Reshaping a minibinder for Marinomonas LolA

The target, the outer membrane lipoprotein carrier protein LolA from Marinomonas: MRVIILLAMLYGNSVWAASVQELKELMQTPQQLTGYFTQNKYLAAVDASLKSSGTFSYKSGTEITWHTLNPIENTLTLTPNQIISTHNGQRISIIDGQDNPVVKIFSDLFFGVMTANWALLQEYFTIDVTLSQGQWQAQLIPIDTSIAQVIIQITLSGTELLQHVELSEINGNTTTIYFSSLVSKGSH

The starting binder, 68 residues in three helices: KITEEDIIKYIIKHKDDPEEFIKKFVKELNKKKDDPEYLIKMLFEFIFGSNPQYLLILEFLEELKEKK

In silico complex, binder last:
């Protein structure tokens, strides 16, 4: 009886929502990931959509590279300390600084999703997960006040890897991203 | 009255010279670099705006306001 009570206390330390735990077990956590993206941004103010496409790469703990090819070529690189734009070999630092809290938010979001670290994402969002036949969907509602001023919600979906992102923005804009031709390395 | 065609024309006009718009964006960020809510707003718009395509649209809209 007393041993069972102690084990129950240890068991209680692993409190995960069942849906979040199932999502973590389904998803890969690759050390490297590459692929293609297409993006649509609906601009409510002018009732028009902007389309773009390109490639991306992710290297765990090091960087995310977002290489837009169409319509305007530009590469965004996100590291733990910097956001850099590169065009024709010219690098422009967008924001940098050791322990910059703004860079940390973007780092937490991108790396959190890629590593299936939903506990980290829950510091910024409430997360509601739906799982059906190996397909998952997560609805993220901001609890962080800085994010809530720009984002109404984020909807993520995929299978073993993230495949779709939809952002609904306070200003009425919507951003939709589809990933394809995903190639992973070092998955758990 | 701004049309999708007007937007596309402006993007085509500037597609080979994105650096000036990105540098202008960095200057805007630095004006309020101690305001994290401002930075988060601007960076979300930059990153998810098909950069630098979104920056060109913001500049286009500002130019229209100034010309009247």

The site combines hydrophobic target residues, including Leu76, Ile94, Phe106, Phe110 and Leu167, with polar ones such as Gln39, Ser52 and Asn74. Binder helix 2 lies against the two phenylalanines, while helices 1 and 3 both reach the target loop around Ile72.

Every complex here is modeled, and every binding outcome is a prediction, not a measurement. Each variant is built on the running best and compared with it.

1. What does p.Asn51Val do in the loop before helix 3? Result: The variant is predicted to bind worse. Binder Asn51 hydrogen-bonds to target Asn74, whereas valine finds no lasting partner. Losing that polar link probably contributes. The starting design remains the running best.

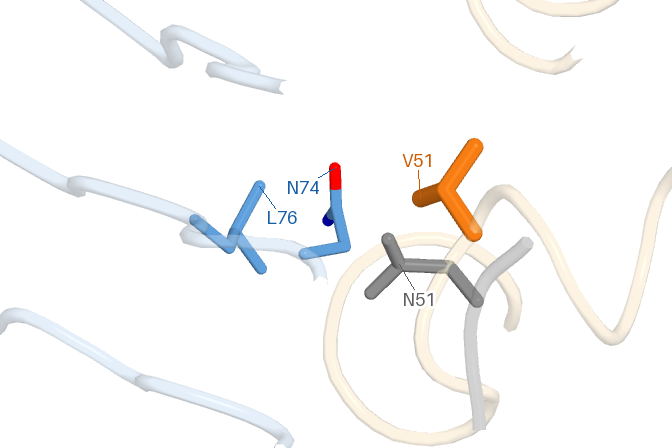
The p.Asn51Val site with target Asn74 and Leu76, showing the old side chain in gray, the new one in orange and target residues in blue. The close-ups each come from a single predicted structure, whose polar contacts are dashed; the description keeps to bonds found in a majority of the models.

2. How does p.Asn51Ile fare in the same spot? Result: Predicted affinity falls sharply. Isoleucine reaches target Ile94 but also gives up the bond to target Asn74. A hydrophobic contact seems a poor substitute here, and asparagine stays.

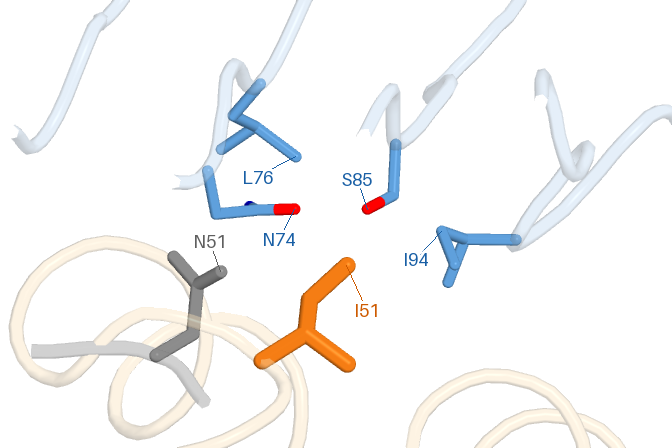
Mutation p.Asn51Ile beside target Asn74, Leu76, Ser85 and Ile94.

3. What happens with p.Leu29Pro, p.Leu39Val, p.Leu43Tyr and p.Phe48Thr, across helices 1 and 2? Result: Predicted binding is greatly reduced. The original residues cover hydrophobic surface, including target Ile94, Val102, Phe106 and Phe110. The variant cannot be placed reliably, so its contacts are unknown. Proline may disrupt helix 1, but no single mutation can be blamed, and all are dropped.

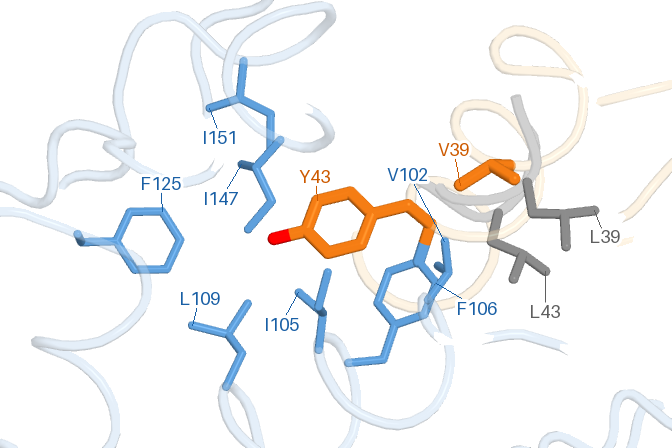
Mutations p.Leu43Tyr and p.Leu39Val with target Val102, Ile105, Phe106 and Leu109.

4. What is the effect of p.Lys41Met in helix 2? Result: Predicted affinity falls. Both side chains rest against target Val150, so the local contact does not explain the drop. Elsewhere, binder Phe46 loses touch with target Leu76. Lysine is retained.

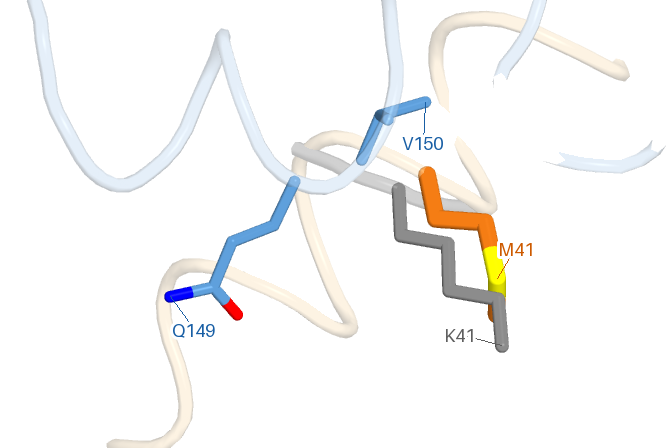
Mutation p.Lys41Met near target Gln149 and Val150.

5. What about p.Pro18Ala in helix 1? Result: The variant is predicted to bind better and becomes the running best. Proline touches target Ile72 and His87, while alanine keeps only His87. Meanwhile, binder Glu4 and Ile7 settle against target Leu50, and Glu4 hydrogen-bonds to the backbone of target Lys51. Removing the rigid proline ring may let the helix seat differently.

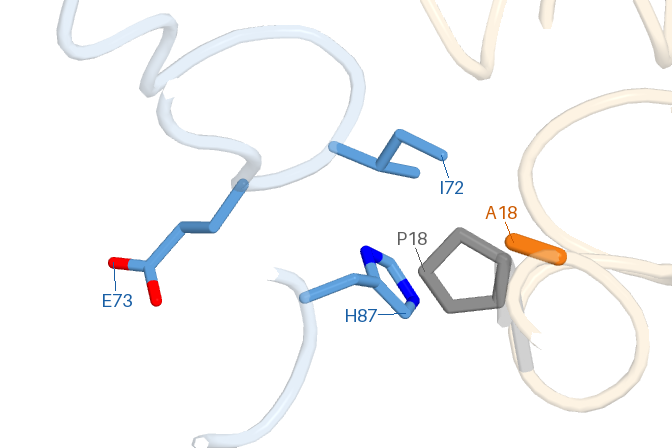
Mutation p.Pro18Ala alongside target Ile72, Glu73 and His87.

6. How do p.Phe25Ile, p.Glu37Gln, p.Phe48Pro and p.Pro52Phe combine across the three helices? Result: This variant is predicted to bind far worse. Binder Pro48 keeps the backbone bond to target Gln39 but trades target Phe110, Leu167 and Ile177 for Thr175. Binder Ile25 loses target Ile94, although Phe52 adds target Ile72 and His87, and Gln37 shifts toward target Val150. Lost hydrophobic packing is a plausible cause, and the set is discarded.

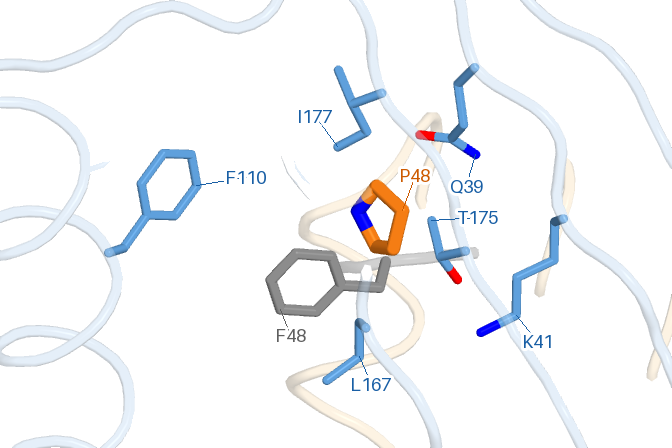
Mutation p.Phe48Pro among target Gln39, Phe110, Leu167, Thr175 and Ile177.

7. What does p.Phe48Met do alone, at the end of helix 2? Result: Predicted binding is essentially unchanged. Methionine preserves the backbone bond to target Gln39 and the contact with target Leu167, while releasing target Phe110 and Ile177. A sizable hydrophobic side chain apparently suffices without a ring. The running best keeps phenylalanine.

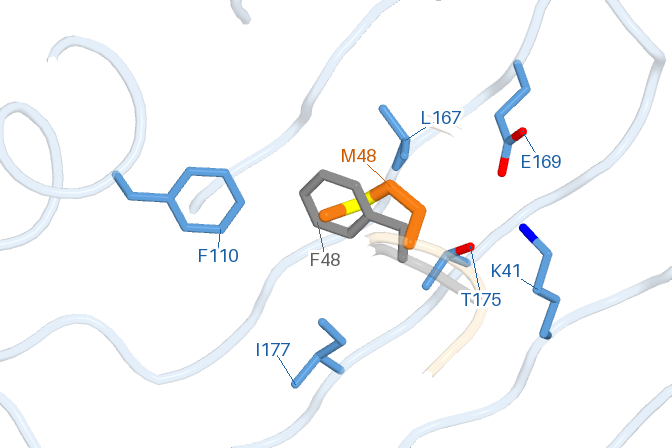
Mutation p.Phe48Met with target Phe110, Leu167, Thr175 and Ile177.

8. What follows from p.Ile8Arg, p.Leu39Ala, p.Leu43Phe and p.Ser50Thr? Result: Predicted binding is reduced. In the loop, binder Thr50 lacks serine's hydrogen bonds to target Gln39 and Ser52. In helix 2, Phe43 keeps target Phe106 but loses Ile95, and Ala39 still meets target Val102. In helix 1, Arg8 only grazes target Leu50, which isoleucine packed against. Any of these could matter, and none is kept.

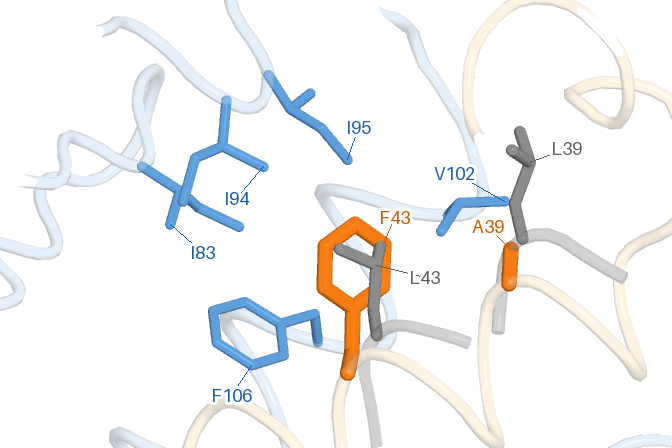
Mutations p.Leu43Phe and p.Leu39Ala facing target Ile83, Ile95, Val102 and Phe106.

9. Does p.Glu45Asp in helix 2 make a difference? Result: Predicted affinity holds about level. The shorter acid forms a salt bridge with target Lys41 but, like glutamate, sits near the negative charge of target Glu169. That lingering repulsion may limit any benefit. Glutamate stays.

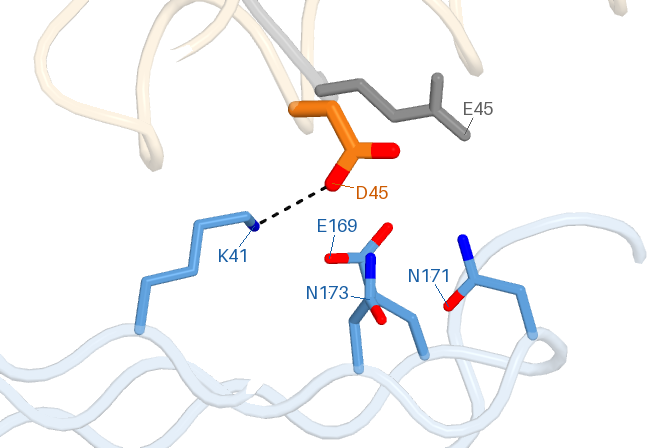
Mutation p.Glu45Asp near target Lys41 and Glu169.

10. How does p.Glu37Val fare early in helix 2? Result: The variant is predicted to bind about as well. Valine meets target Ser146 and Gln149 just as glutamate does, suggesting that the charge matters little here. The running best stands.

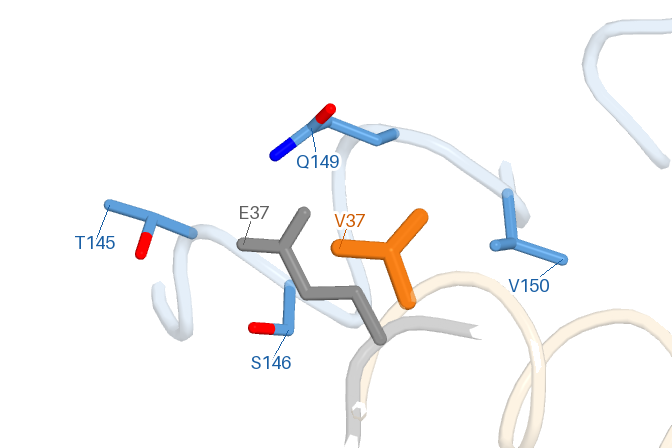
Mutation p.Glu37Val beside target Ser146, Gln149 and Val150.

11. What comes of p.Glu4Trp at the start of helix 1? Result: Predicted affinity falls steeply. Glutamate lies against target Ser49 and Leu50 and hydrogen-bonds to the backbone of target Lys51. Tryptophan makes no stable contact, and binder Ile8 loses target Leu50 too. The bulky ring seems ill suited to this exposed strand and is not adopted.

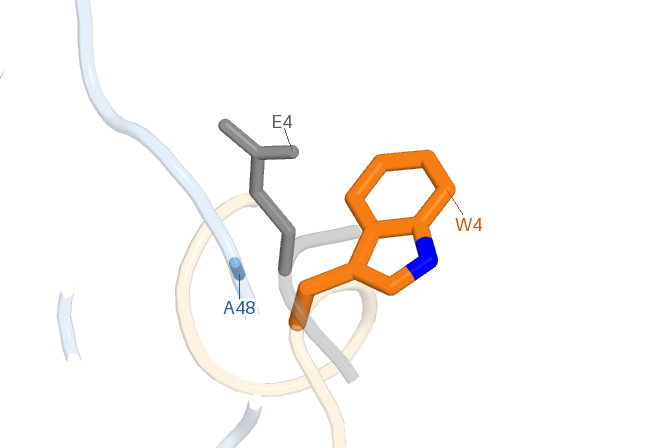
Mutation p.Glu4Trp near target Ala48, with the old binder laid onto the new pose.

12. What do p.Phe44Met, p.Ile47Phe, p.Tyr54Leu and p.Ile57Met do in helices 2 and 3? Result: Together they are predicted to bind worse. Binder Met44 keeps target Phe106 and Ile151 but exchanges Leu109 and Ile147 for Leu167. Phe47 retains isoleucine's partners, while Leu54 gains target Leu43 and Met57 gains target Ala48. The altered fit at position 44 may contribute, though it is not tested alone. The set is left behind.

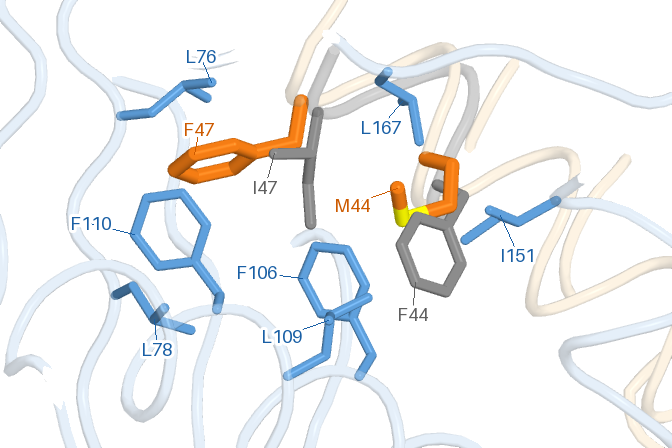
Mutations p.Phe44Met and p.Ile47Phe amid target Leu76, Phe106, Leu109, Phe110 and Ile151.

13. What about p.Glu19Asp, p.Glu37Pro, p.Phe44Leu and p.Ser50His? Result: Predicted affinity falls. Binder Asp19 and Pro37 keep their predecessors' partners, but Leu44 loses target Leu109 and Ile147. His50 hydrogen-bonds to target Gln39, Trp66 and Thr68, giving up Ser52, and neighboring binder Asn51 loses its bond to target Asn74. The new bonds may not offset those losses. None of these mutations carries forward.

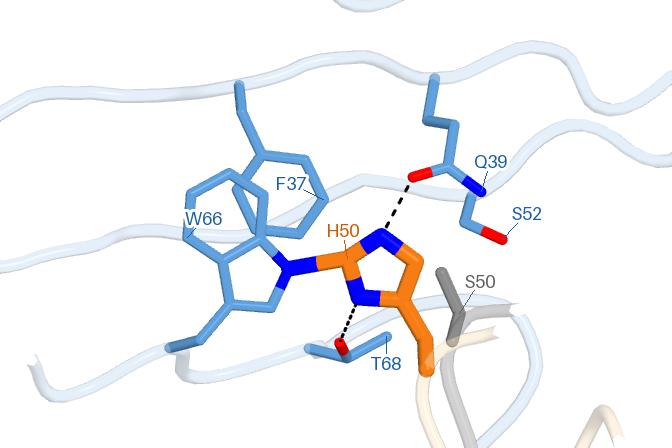
Mutation p.Ser50His with target Phe37, Gln39, Ser52, Trp66 and Thr68.

14. How do p.Ile2Val, p.Glu4Ser, p.Gln53Asn and p.Ile57Ala fare, at the N-terminus and in helix 3? Result: Predicted binding is improved, making this the running best. Binder Asn53 keeps target Pro71 and Ile72, adds target Leu50 and hydrogen-bonds to the Ile72 backbone. Ser4 bonds to the backbone of target Ser49 instead of Lys51. Val2 and Ala57 largely withdraw from target Val46 and Leu50, respectively. Shorter polar side chains may suit these backbone groups, but the gain belongs to the whole set.

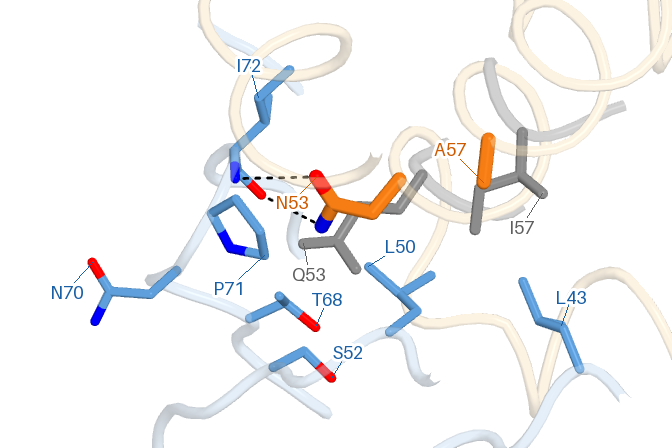
Mutations p.Gln53Asn and p.Ile57Ala near target Leu43, Leu50, Pro71 and Ile72.

15. What does p.Asn53Met do in helix 3? Result: The variant is predicted to bind worse. Methionine touches target Leu50, Ser52 and Pro71 but loses Ile72 and the hydrogen bond to its backbone. This supports a role for that bond, which the earlier glutamine also lacked just before its replacement. Asparagine remains.

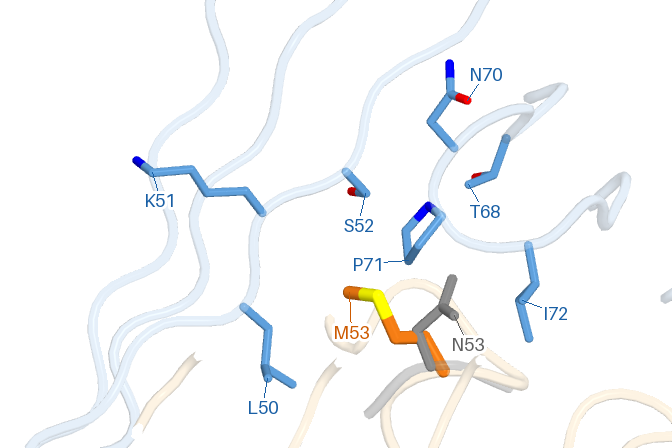
Mutation p.Asn53Met beside target Leu50, Ser52, Pro71 and Ile72.

16. What is the effect of p.Lys41Gln in helix 2? Result: Predicted binding is much the same. Glutamine rests on target Val150, as lysine does. Positive charge seems unnecessary, and methionine's poorer showing on the starting design might reflect a preference for a polar tip. Lysine stays.

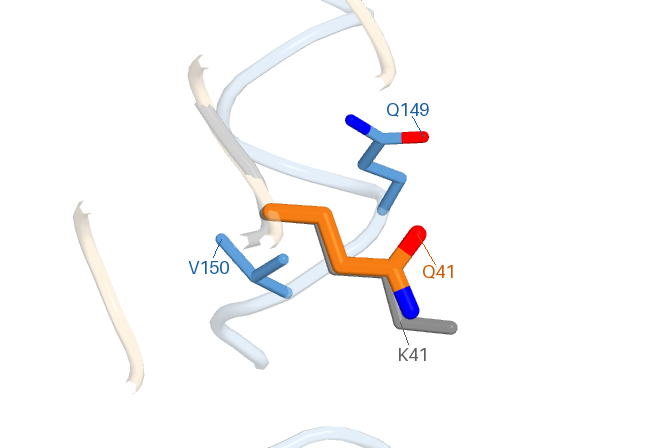
Mutation p.Lys41Gln near target Gln149 and Val150.

17. How does p.Glu19Ile fare in helix 1? Result: Predicted affinity barely moves. Isoleucine keeps glutamate's contact with target Gln90 and adds target His87. These polar neighbors may offer little reward for a hydrophobic side chain, and glutamate is retained.

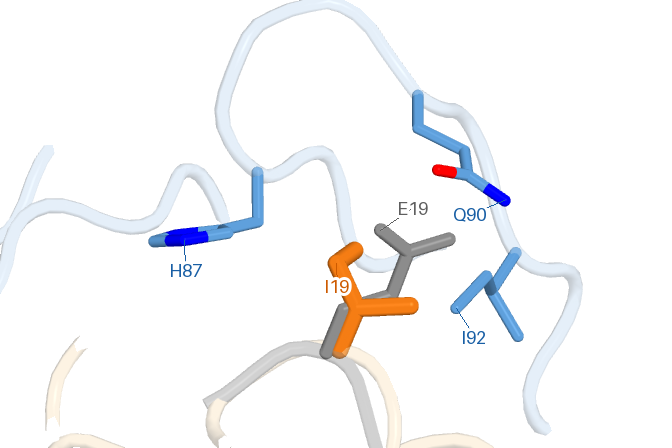
Mutation p.Glu19Ile with target His87, Gln90 and Ile92.

The overall best is variant 14, which carries p.Ile2Val, p.Glu4Ser, p.Pro18Ala, p.Gln53Asn and p.Ile57Ala. It is predicted to bind far better than the starting design, with a confidently modeled interface.

Its sequence: KVTSEDIIKYIIKHKDDAEEFIKKFVKELNKKKDDPEYLIKMLFEFIFGSNPNYLLALEFLEELKEKK

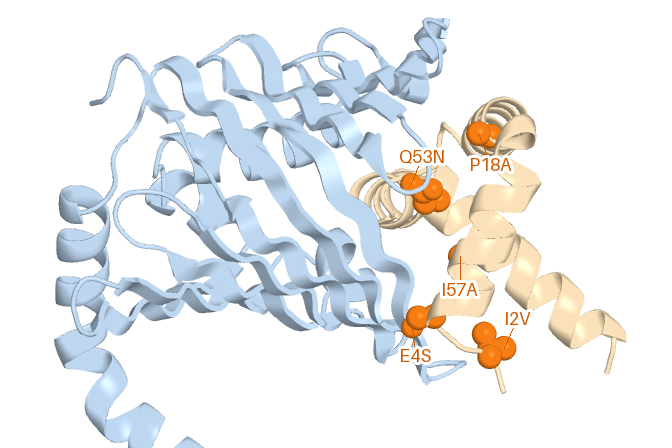
The final complex, with the target in pale blue, the binder in pale orange and side chains that differ from the start as orange spheres.

What does LolA want from a binder? The predictions favor a hydrophobic helix 2, with Leu39, Ile40, Leu43, Phe44, Ile47 and Phe48 covering the target surface around Val102, Phe106, Phe110 and Leu167. Binder Phe25, Val26, Leu29 and Phe46 extend that packing to target Ile94. Methionine is tolerated at binder position 48, while variants that shrink it further or replace Phe44 fare worse, though always alongside other mutations.

Around this core, the predictions favor compact hydrogen-bonding residues: binder Ser50 for target Gln39 and Ser52, Asn51 for target Asn74 (through the binder's backbone in the final model), Asn53 for the target Ile72 backbone and Ser4 for the target Ser49 backbone. Alanine is preferred to proline at binder position 18, and positions 19, 37 and 45 accept the single substitutions tried. The changes to avoid are tryptophan at position 4, valine or isoleucine at 51, and methionine at 41 or 53.